# Mutating an antibody Fv against integration host factor subunit alpha

The target is integration host factor subunit alpha from Thermodesulfobacteriota: MTLTKADIVEKVYAAHGRMTRIQAVEAVEAFLRLSKSTLIEGSNLRLSGFGKFNIRDKNPRRGRNPKTGDDLTLDARRVVTFKPSGKLKAKINEGS

The starting Fv, numbered sequentially along each chain: VH: QVQLQQSDAELVKPGASVKISCKASGYTFTDHAMHWVKQKPEQGLEWIGYIDPDDGYTKYNEKFKGKATLTADKSSSTAYMQLNSLTSEDSAVYFCKMASFYYWGQGTTLTVSS VL: DIVMTQSQKFMSTSLGNRVSVTCKASQNIDDVLAWFQQKPGQSPKTLIYSASRRFSGVPDRFTGSGSGTDFTLTINNVQSEDLAEYFCQQYISRTYTFGGGTKLEIK

Folding the sequences together gives this model.
Amino acid sequence: MTLTKADIVEKVYAAHGRMTRIQAVEAVEAFLRLSKSTLIEGSNLRLSGFGKFNIRDKNPRRGRNPKTGDDLTLDARRVVTFKPSGKLKAKINEGS
Amino acid sequence: QVQLQQSDAELVKPGASVKISCKASGYTFTDHAMHWVKQKPEQGLEWIGYIDPDDGYTKYNEKFKGKATLTADKSSSTAYMQLNSLTSEDSAVYFCKMASFYYWGQGTTLTVSS
Amino acid sequence: DIVMTQSQKFMSTSLGNRVSVTCKASQNIDDVLAWFQQKPGQSPKTLIYSASRRFSGVPDRFTGSGSGTDFTLTINNVQSEDLAEYFCQQYISRTYTFGGGTKLEIK
């Protein structure tokens, strides 16, 4: 079973008797929007007790066309990396 | 209150090296990349690179590879830019900048003169 | 690299007027654009981010517009303290680039 954005919205709504479903949607959307813009702006997203997200700008890489053998340049890209907090690492390893 | 305090103006001879500092306060130093920007008199702004103080990851403008070296010291919340093999073309004002656009340091004027 | 072009290097206006500073990107940058103000002898200060959002402490007479490749900074009711150079910057790409700047004079 996969937890989706819609599932998170429903649980936020269910946990707060004074919040409308529309307000729960807006809160989750605002969190996601702020998270994306923070990373694009060159800031780390640090969620205490969970982990830290960063953007990295990767350089173009040299590669080969597997059918022709011709040189090709693999696109430079932005990636998001995640480093779990110590609390999260401990939680994940509890059942070992 | 965010503040980026840069080191004083430098007057140096061609061929020398210089290390410009940028001390951050008013925010968590390791949460934001530190950018460096060059401005020559009567010219535009030129991005040099950034460092992520959290792990030391750097990205440079190709034009400045070999010229500039970016470092950071978490314990003092200070970012550094070293410029090597100075020529008159390196005479400029250099700024540190928090993240892509947040806040700018006051600038450090570098004059390379015989 | 994405080239940012500010075609007007100099602009002159009178107090109370409206002026528009333009910035053009060589390729689509969505709305991932900032505007800076640099007064004589000072460091730049951030005016606008995400093409149209005012940074903290920026007066509402400064507005930004545009997306894709064409962007405009509009200064309404120009004040004497608006004497400055104005720069755009894209921050979508892994190599950050600035426009050449537009100097605003107040008659």
């Amino acid at each position: 079973m996969t937890l989706t954005k819609a599932d998170i919205v429903e649980k936020v709504y269910a946990a707060h008797g004074r919040m409308t479903r529309i307000q729960a949607v807006e809160a989750v959307e605002a969190f996601l929007r702020l998270s994306k813009s923070t990373l694009i702006e060159g800031s780390n997203l640090r969620l205490s007790g969970f982990g830290k997200f960063n953007i990295r700008d990767k350089n173009p890489r040299r590669g080969r066309n597997p059918k022709t053998g011709d040189d090709l340049t693999l696109d430079a890209r932005r990636v998001v990396t995640f480093k779990p907090s110590g609390k999260l690492k401990a939680k994940i390893n509890e059942g070992s | 209150q965010v503040q980026l305090q840069q080191s004083d103006a430098e007057l140096v001879k061609p061929g020398a090296s210089v290390k410009i500092s940028c001390k951050a306060s008013g925010y968590t130093f390791t949460d934001h990349a530190m950018h460096w920007v060059k401005q020559k008199p009567e010219q535009g702004l030129e991005w040099i690179g950034y460092i992520d103080p959290d792990d030391g990851y750097t990205k440079y403008n190709e034009k400045f590879k070999g010229k500039a070296t970016l470092t950071a010291d978490k314990s003092s919340s200070t970012a550094y830019m070293q410029l090597n093999s100075l020529t008159s073309e390196d005479s400029a004002v250099y700024f540190c900048k928090m993240a892509s656009f947040y806040y700018w340091g006051q600038g450090t004027t570098l004059t390379v003169s015989s | 690299d994405i080239v940012m072009t500010q075609s007007q290097k100099f602009m002159s206006t009178s107090l109370g007027n409206r002026v528009s500073v333009t910035c053009k990107a060589s390729q689509n940058i969505d709305d991932v654009l900032a505007w800076f103000q640099q007064k004589p002898g000072q460091s730049p200060k951030t005016l606008i981010y995400s093409a149209s959002r005012r940074f903290s402490g920026v007066p509402d007479r400064f507005t930004g517009s545009g997306s894709g490749t064409d962007f405009t900074l509009t200064i309404n009711n120009v004040q004497s303290e608006d004497l400055a150079e104005y720069f755009c910057q894209q921050y979508i790409s892994r190599t950050y680039t600035f426009g050449g700047g537009t100097k605003l004079e107040i008659k």

All structures and binding effects here come from computed models of the complex, not from measurements.

## The heavy-chain loops and CDR-L3

Q: VH A33 makes a backbone hydrogen bond with target G42. Is predicted binding lower or higher after A to E at position 33?

A: Higher, so this design becomes the parent sequence for further mutations. E33 keeps the bond and packs against G42, suggesting that extra reach helps. VH K59 gains a salt bridge to target D57, while VH Y50 and VL Y96 lose hydrogen bonds.

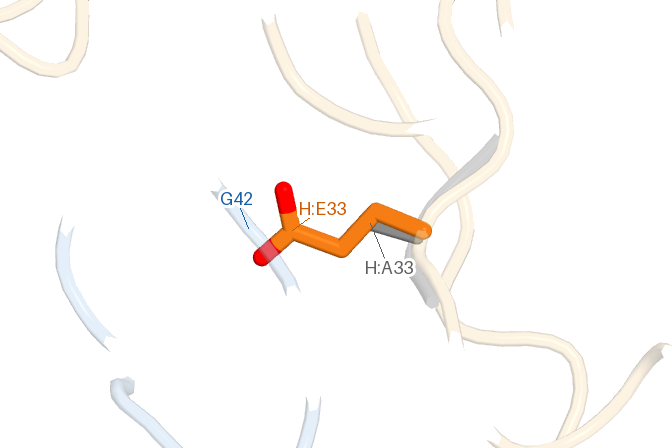
VH A to E at position 33 beside G42, with the old side chain gray, the new one orange and target residues blue. Dashes in these pictures mark polar contacts in a single prediction; the text follows the consensus of the predictions, so the two can differ.

Q: VH D52 and D54 form salt bridges with target R56 and K52; VL I92's backbone bonds to target R78. Claim: with VH D to T at position 52, VH D to E at 54 and VL I to Y at 92, predicted binding matches the parent sequence's. True or false?

A: True, about equal, and the parent sequence stays. T52 gives up its salt bridge, but E54 and Y92 preserve the other interactions, which may be enough.

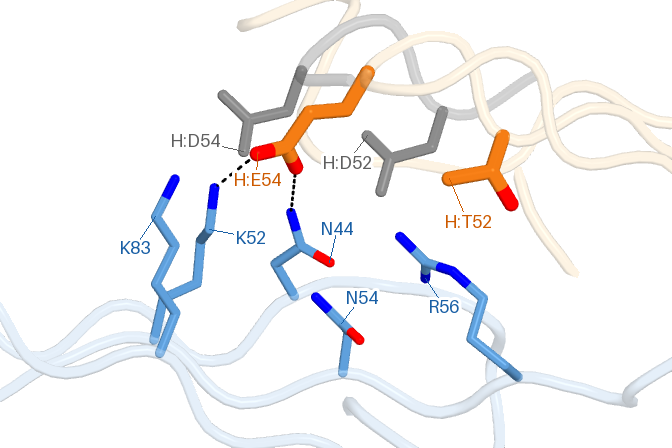
VH D to T at 52 and D to E at 54, near target K52 and R56.

Q: VH E33 contacts target G42, VL R94 rests on target R78, and VL T95 has no stable contact. Would you expect VH E to Q at position 33, VL R to M at 94 and VL T to P at 95 to loosen the hold?

A: No, the modelled hold tightens, and this becomes the parent sequence. Q33 adds a hydrogen bond to target I55's backbone, while M94 and VH Y50 settle against target D57. Removing a positive charge beside R78 may also help, though no mutation is isolated.

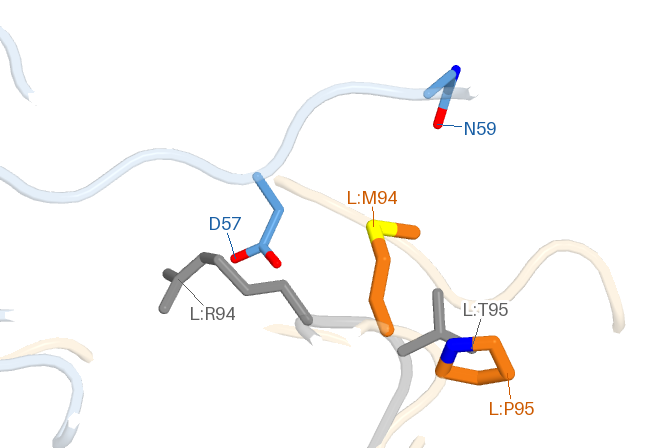
VL R to M at 94 and T to P at 95 near target D57 and N59, with the old binder overlaid on the new pose.

## CDR-H3 at the target's E41 patch

Q: VH A99 grazes target E41, G42 and S43, VH F101 packs against E41, and VL Y96 hydrogen-bonds to target D57. Is predicted binding lower or higher after VH A to L at position 99, VH F to V at 101 and VL Y to N at 96?

A: Much lower. L99 presses against the patch, but V101 and N96 lose contact. Crowding at 99 or losing the ring at 101 could be responsible.

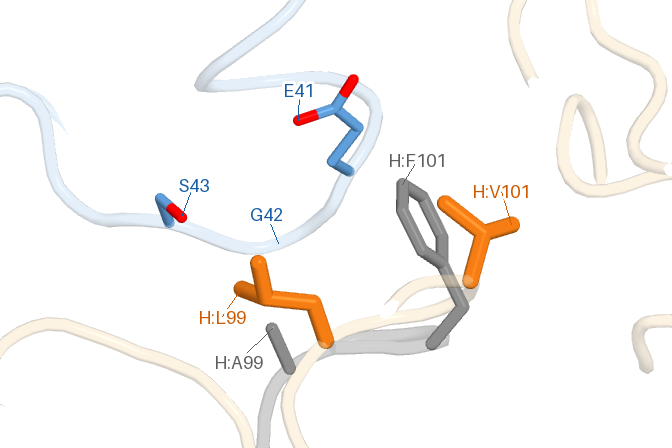
VH A to L at 99 and F to V at 101, beside target E41, G42 and S43.

Q: Claim: those same two VH mutations, plus VL I to Y at position 92, whose backbone bonds to target R78, leave predicted binding unchanged. True or false?

A: False; it is far weaker, with no reliable pose. Suspicion falls on the VH pair, which both designs share.

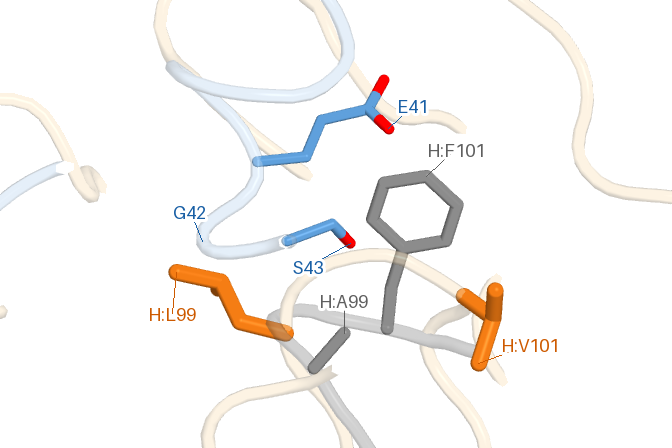
VH A to L at 99 and F to V at 101, with target E41, G42 and S43.

## Around CDR-H1 and CDR-H2

Q: VH Q33 contacts target G42 and I55, VH Y57 contacts target R56 and D57, and VL I92 bonds to target R78. Would you expect VH Q to Y at position 33, VH Y to V at 57 and VL I to S at 92 to loosen the hold?

A: Yes, the predicted hold loosens sharply, and the model cannot place the Fv confidently. A ring may be too bulky at 33, or missed at 57.

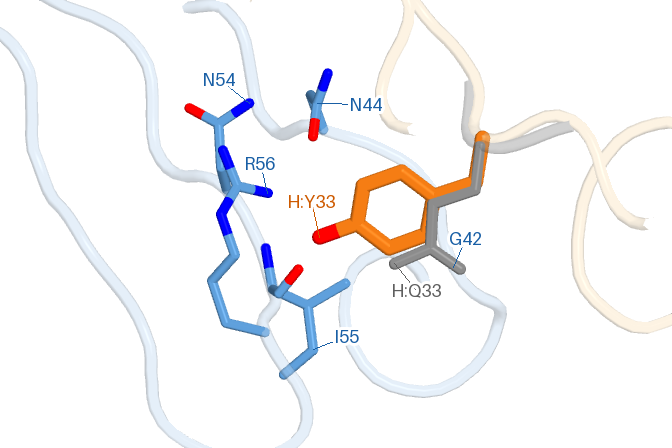
VH Q to Y at 33, overlaid on the earlier pose near target G42 and I55.

Q: VH H32 hydrogen-bonds to target S43, Q33 to target G42 and I55, and D54 pairs with target K52. Is predicted binding lower or higher after VH H to L at position 32, Q to S at 33 and D to N at 54?

A: Far lower, without a dependable pose. Losing a polar side chain, some reach and a negative charge together plausibly costs too much.

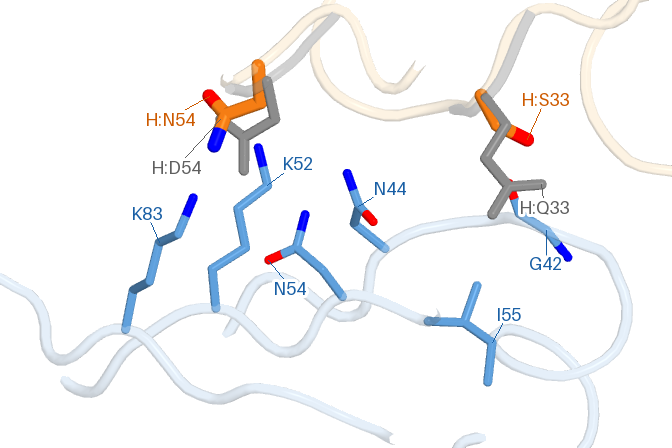
VH Q to S at 33 and D to N at 54, overlaid on the earlier pose near target G42, K52 and I55.

## Side chains around target E41 and K52

Q: VH Y102 packs against target E41 and hydrogen-bonds to it and S43. VH Y57 contacts target R56 and D57; VL I92 bonds to target R78. Claim: VH Y to E at position 57, VH Y to W at 102 and VL I to V at 92 leave predicted binding unchanged. True or false?

A: False; it falls steeply. W102 retains only an E41 hydrogen bond, E57 loses the bond to D57, and V92 only brushes R78. These losses probably add up.

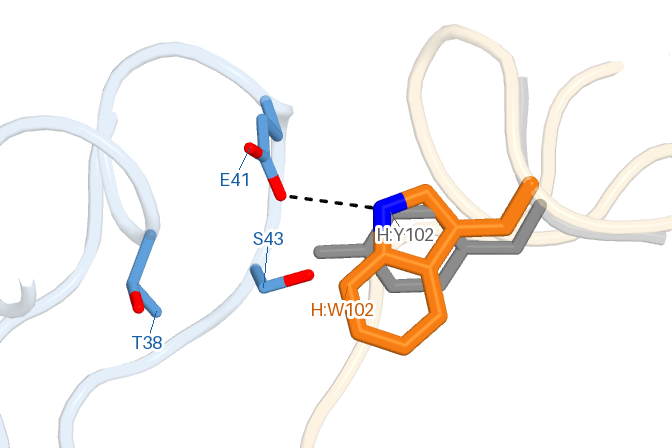
VH Y to W at 102, near target T38, E41 and S43.

Q: VH S100 packs against target E41 and bonds to its backbone through both backbone and side chain. Would you expect S to A at position 100 to loosen the hold?

A: No, the computed hold is essentially unchanged, and the parent sequence stays. A100 keeps the packing and backbone bond, so the hydroxyl appears dispensable.

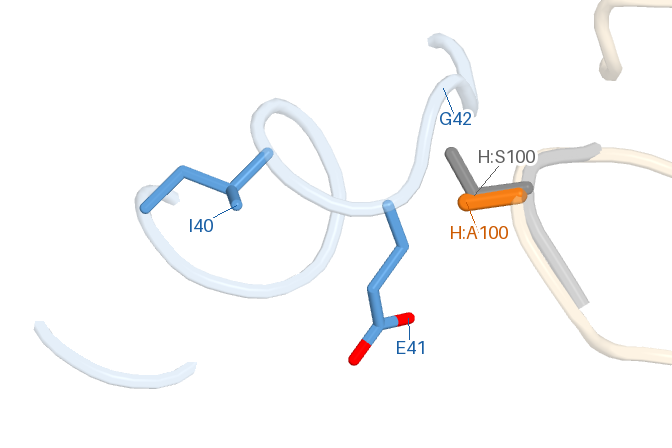
VH S to A at 100, beside target I40, E41 and G42.

Q: VH T28 skims target R46, VH Y102 bonds to target E41 and S43, and VL I92 to target R78. Is predicted binding lower or higher after VH T to V at position 28, VH Y to E at 102 and VL I to L at 92?

A: Lower. V28 and L92 behave as before, but E102 loses both hydrogen bonds and puts a negative charge beside E41, making it the likeliest cause.

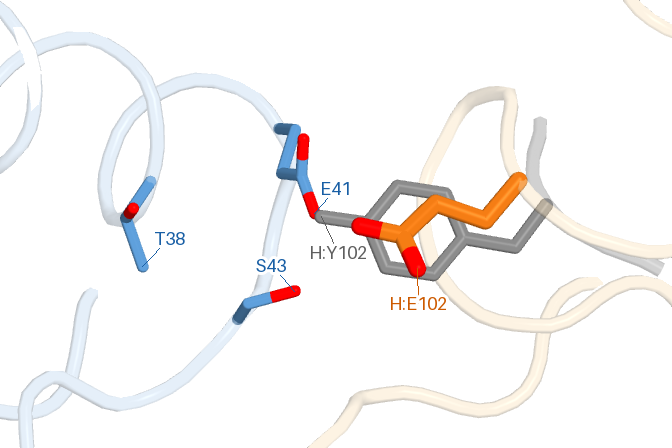
VH Y to E at 102, near target E41 and S43.

Q: VH D54 forms a salt bridge with target K52 and a hydrogen bond with target N54. Claim: D to Y at position 54 leaves predicted binding unchanged. True or false?

A: False; it weakens. Y54 lies against target K52 and K83, but packing apparently cannot replace the acid's polar interactions.

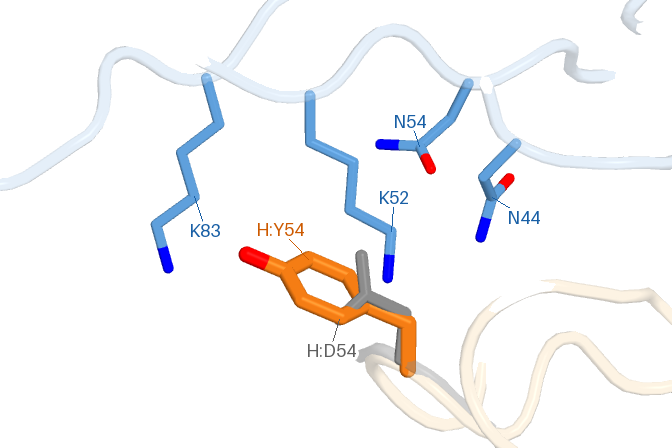
VH D to Y at 54, among target K52, N54 and K83.

## The light-chain edge

Q: VL D30 has no stable contact, V32 brushes target I40, and Y96 hydrogen-bonds to target D57. Would you expect VL D to G at position 30, V to T at 32 and Y to V at 96 to loosen the hold?

A: No, it is predicted to tighten, and this becomes the parent sequence. VL I92 now packs against I40, while V96 loses contact and VH Q33 drops its bond to target I55. The contacts do not clearly explain the gain.

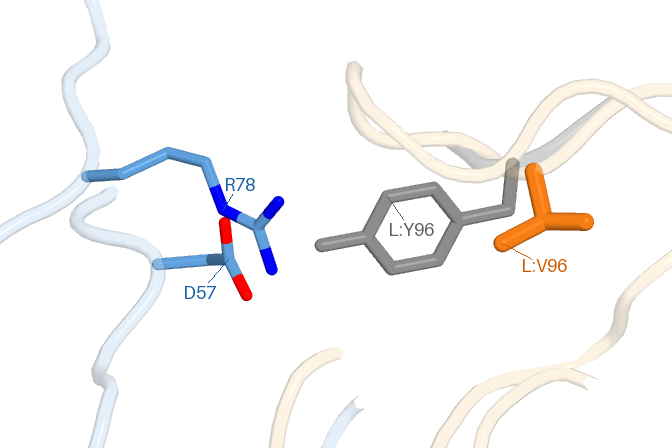
VL Y to V at 96, near target D57 and R78.

## The target's R56 strand and E41 patch

Q: VH Y50 and Y57 hydrogen-bond to target D57, while VH D52 pairs with target R56 and bonds to N44 and N54. Is predicted binding lower or higher after VH Y to F at position 50, D to A at 52 and Y to H at 57?

A: Lower. H57 preserves its contacts, but F50 and A52 cannot make the old polar bonds, which probably explains the drop.

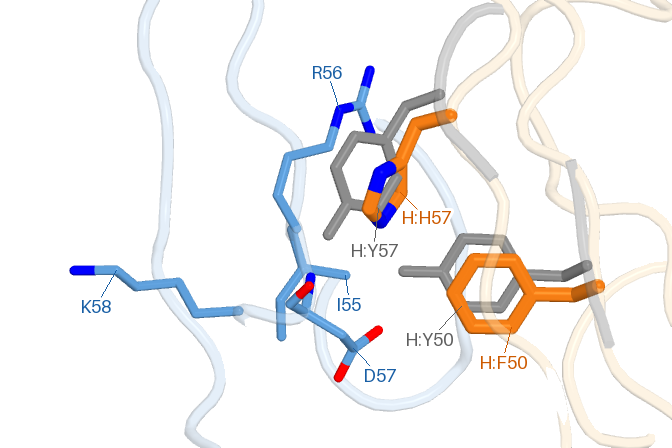
VH Y to F at 50 and Y to H at 57, beside target R56 and D57.

Q: VH S100 sits against target E41. Claim: S to Y at position 100 leaves predicted binding unchanged. True or false?

A: False; it declines. Y100 adds packing and hydrogen-bonds to target D57 and R78, but VH Y50, VL Y91 and VL I92 all lose packing. The ring seems to displace its neighbors.

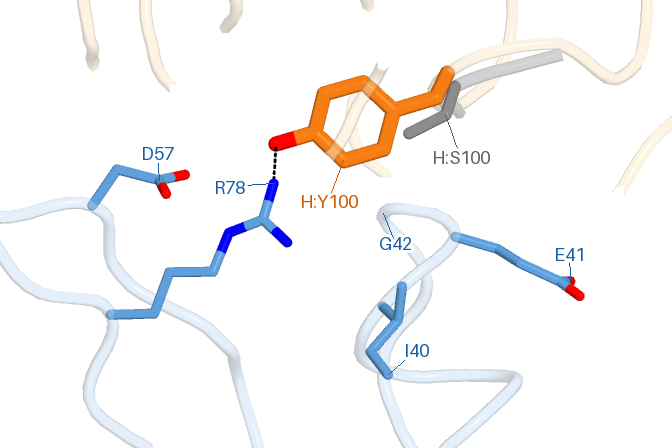
VH S to Y at 100, among target I40, E41, D57 and R78.

Q: VH T28 skims target R46, Y57 contacts target R56 and D57, and Y102 bonds to target E41 and S43. Would you expect VH T to D at position 28, Y to L at 57 and Y to D at 102 to loosen the hold?

A: Yes, the predicted hold is far looser, and no trustworthy pose emerges. Another acid facing E41 is a plausible contributor.

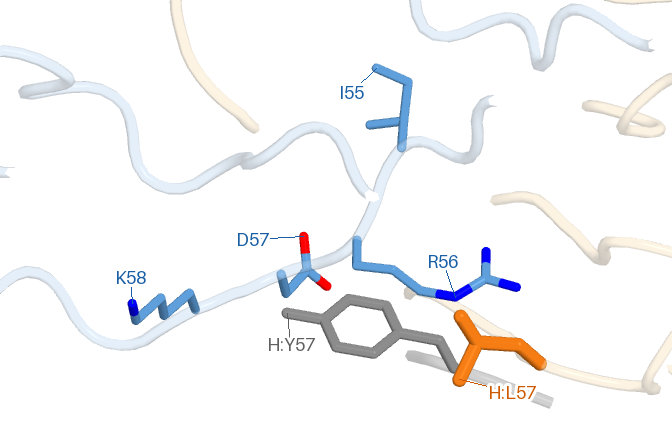
VH Y to L at 57, beside target R56 and D57.

Q: VH Y50 and Y57 bond to target D57, and VH K59 contacts target D57 and N59. Is predicted binding lower or higher after VH Y to L at position 50, Y to L at 57 and K to R at 59?

A: Lower. R59 spreads along target D57 to P60, but the leucines only pack. The new contacts seemingly cannot offset the tyrosines' lost hydrogen bonds.

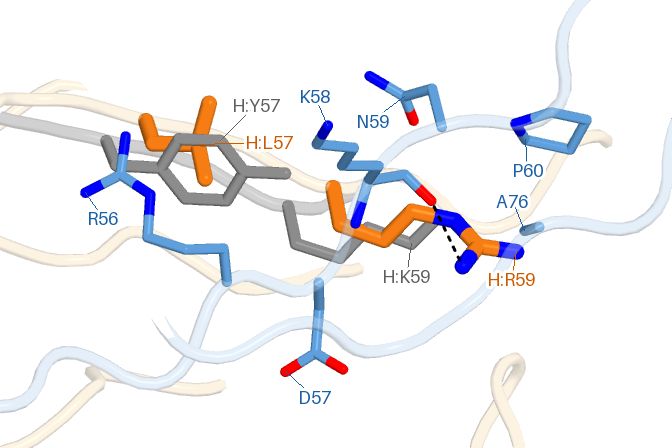
VH Y to L at 57 and K to R at 59, along target R56 to P60.

Q: VH A99 grazes target E41 to S43, VH S100 bonds to E41, and VL Y91 packs against target I40 and E41. Claim: VH A to F at position 99, VH S to T at 100 and VL Y to G at 91 leave predicted binding unchanged. True or false?

A: False; it drops greatly, leaving the pose uncertain. F99 may crowd the patch while G91 removes a packing surface.

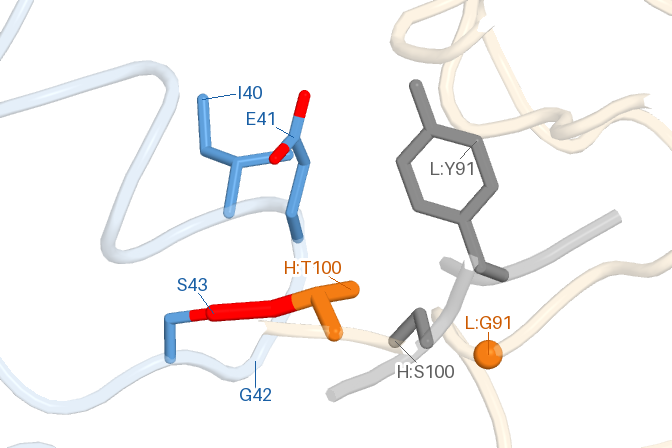
VH S to T at 100 and VL Y to G at 91, near target I40 and E41.

Q: VH D52 pairs with target R56, while VH F101 and VL Y91 pack against target E41, Y91 also reaching I40. Would you expect VH D to N at position 52, VH F to D at 101 and VL Y to L at 91 to loosen the hold?

A: Yes, greatly, in the model. N52 loses the salt bridge, D101 loses contact, and L91 leaves I40. VH S100 and Y102 also lose bonds to E41, suggesting wider disruption.

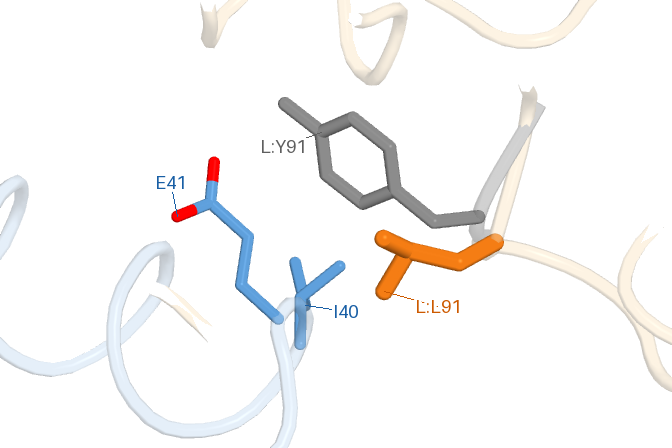
VL Y to L at 91, beside target I40 and E41.

## What this target wants

The best design, predicted to bind far better than the start, carries VH Q33 and VL G30, T32, M94, P95 and V96: VH: QVQLQQSDAELVKPGASVKISCKASGYTFTDHQMHWVKQKPEQGLEWIGYIDPDDGYTKYNEKFKGKATLTADKSSSTAYMQLNSLTSEDSAVYFCKMASFYYWGQGTTLTVSS VL: DIVMTQSQKFMSTSLGNRVSVTCKASQNIGDTLAWFQQKPGQSPKTLIYSASRRFSGVPDRFTGSGSGTDFTLTINNVQSEDLAEYFCQQYISMPVTFGGGTKLEIK

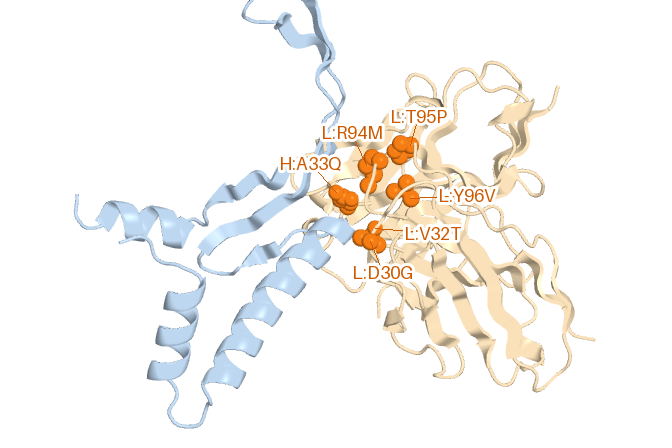
The final complex, with the target pale blue, the binder pale orange and mutated side chains as orange spheres.

Around target I40 to N44, the predictions favor backbone bonds from VH 30, 31, 33 and 100, with glutamine or glutamate at 33 and small residues at 99 and 100. They also favor keeping the rings of VH F101, VH Y102 and VL Y91, although these were only changed in combination.

Target R46, K52 and R56 are met by acids at VH 31, 52, 54 and 55. The evidence is clearest at 54, while one design tolerates threonine at 52. Along target R56 and D57, the models favor VH Y50 and Y57, which both pack and hydrogen-bond.

The predictions argue against acids facing target E41, bulk at VH 99 or 100, and trading polar bonds for packing alone.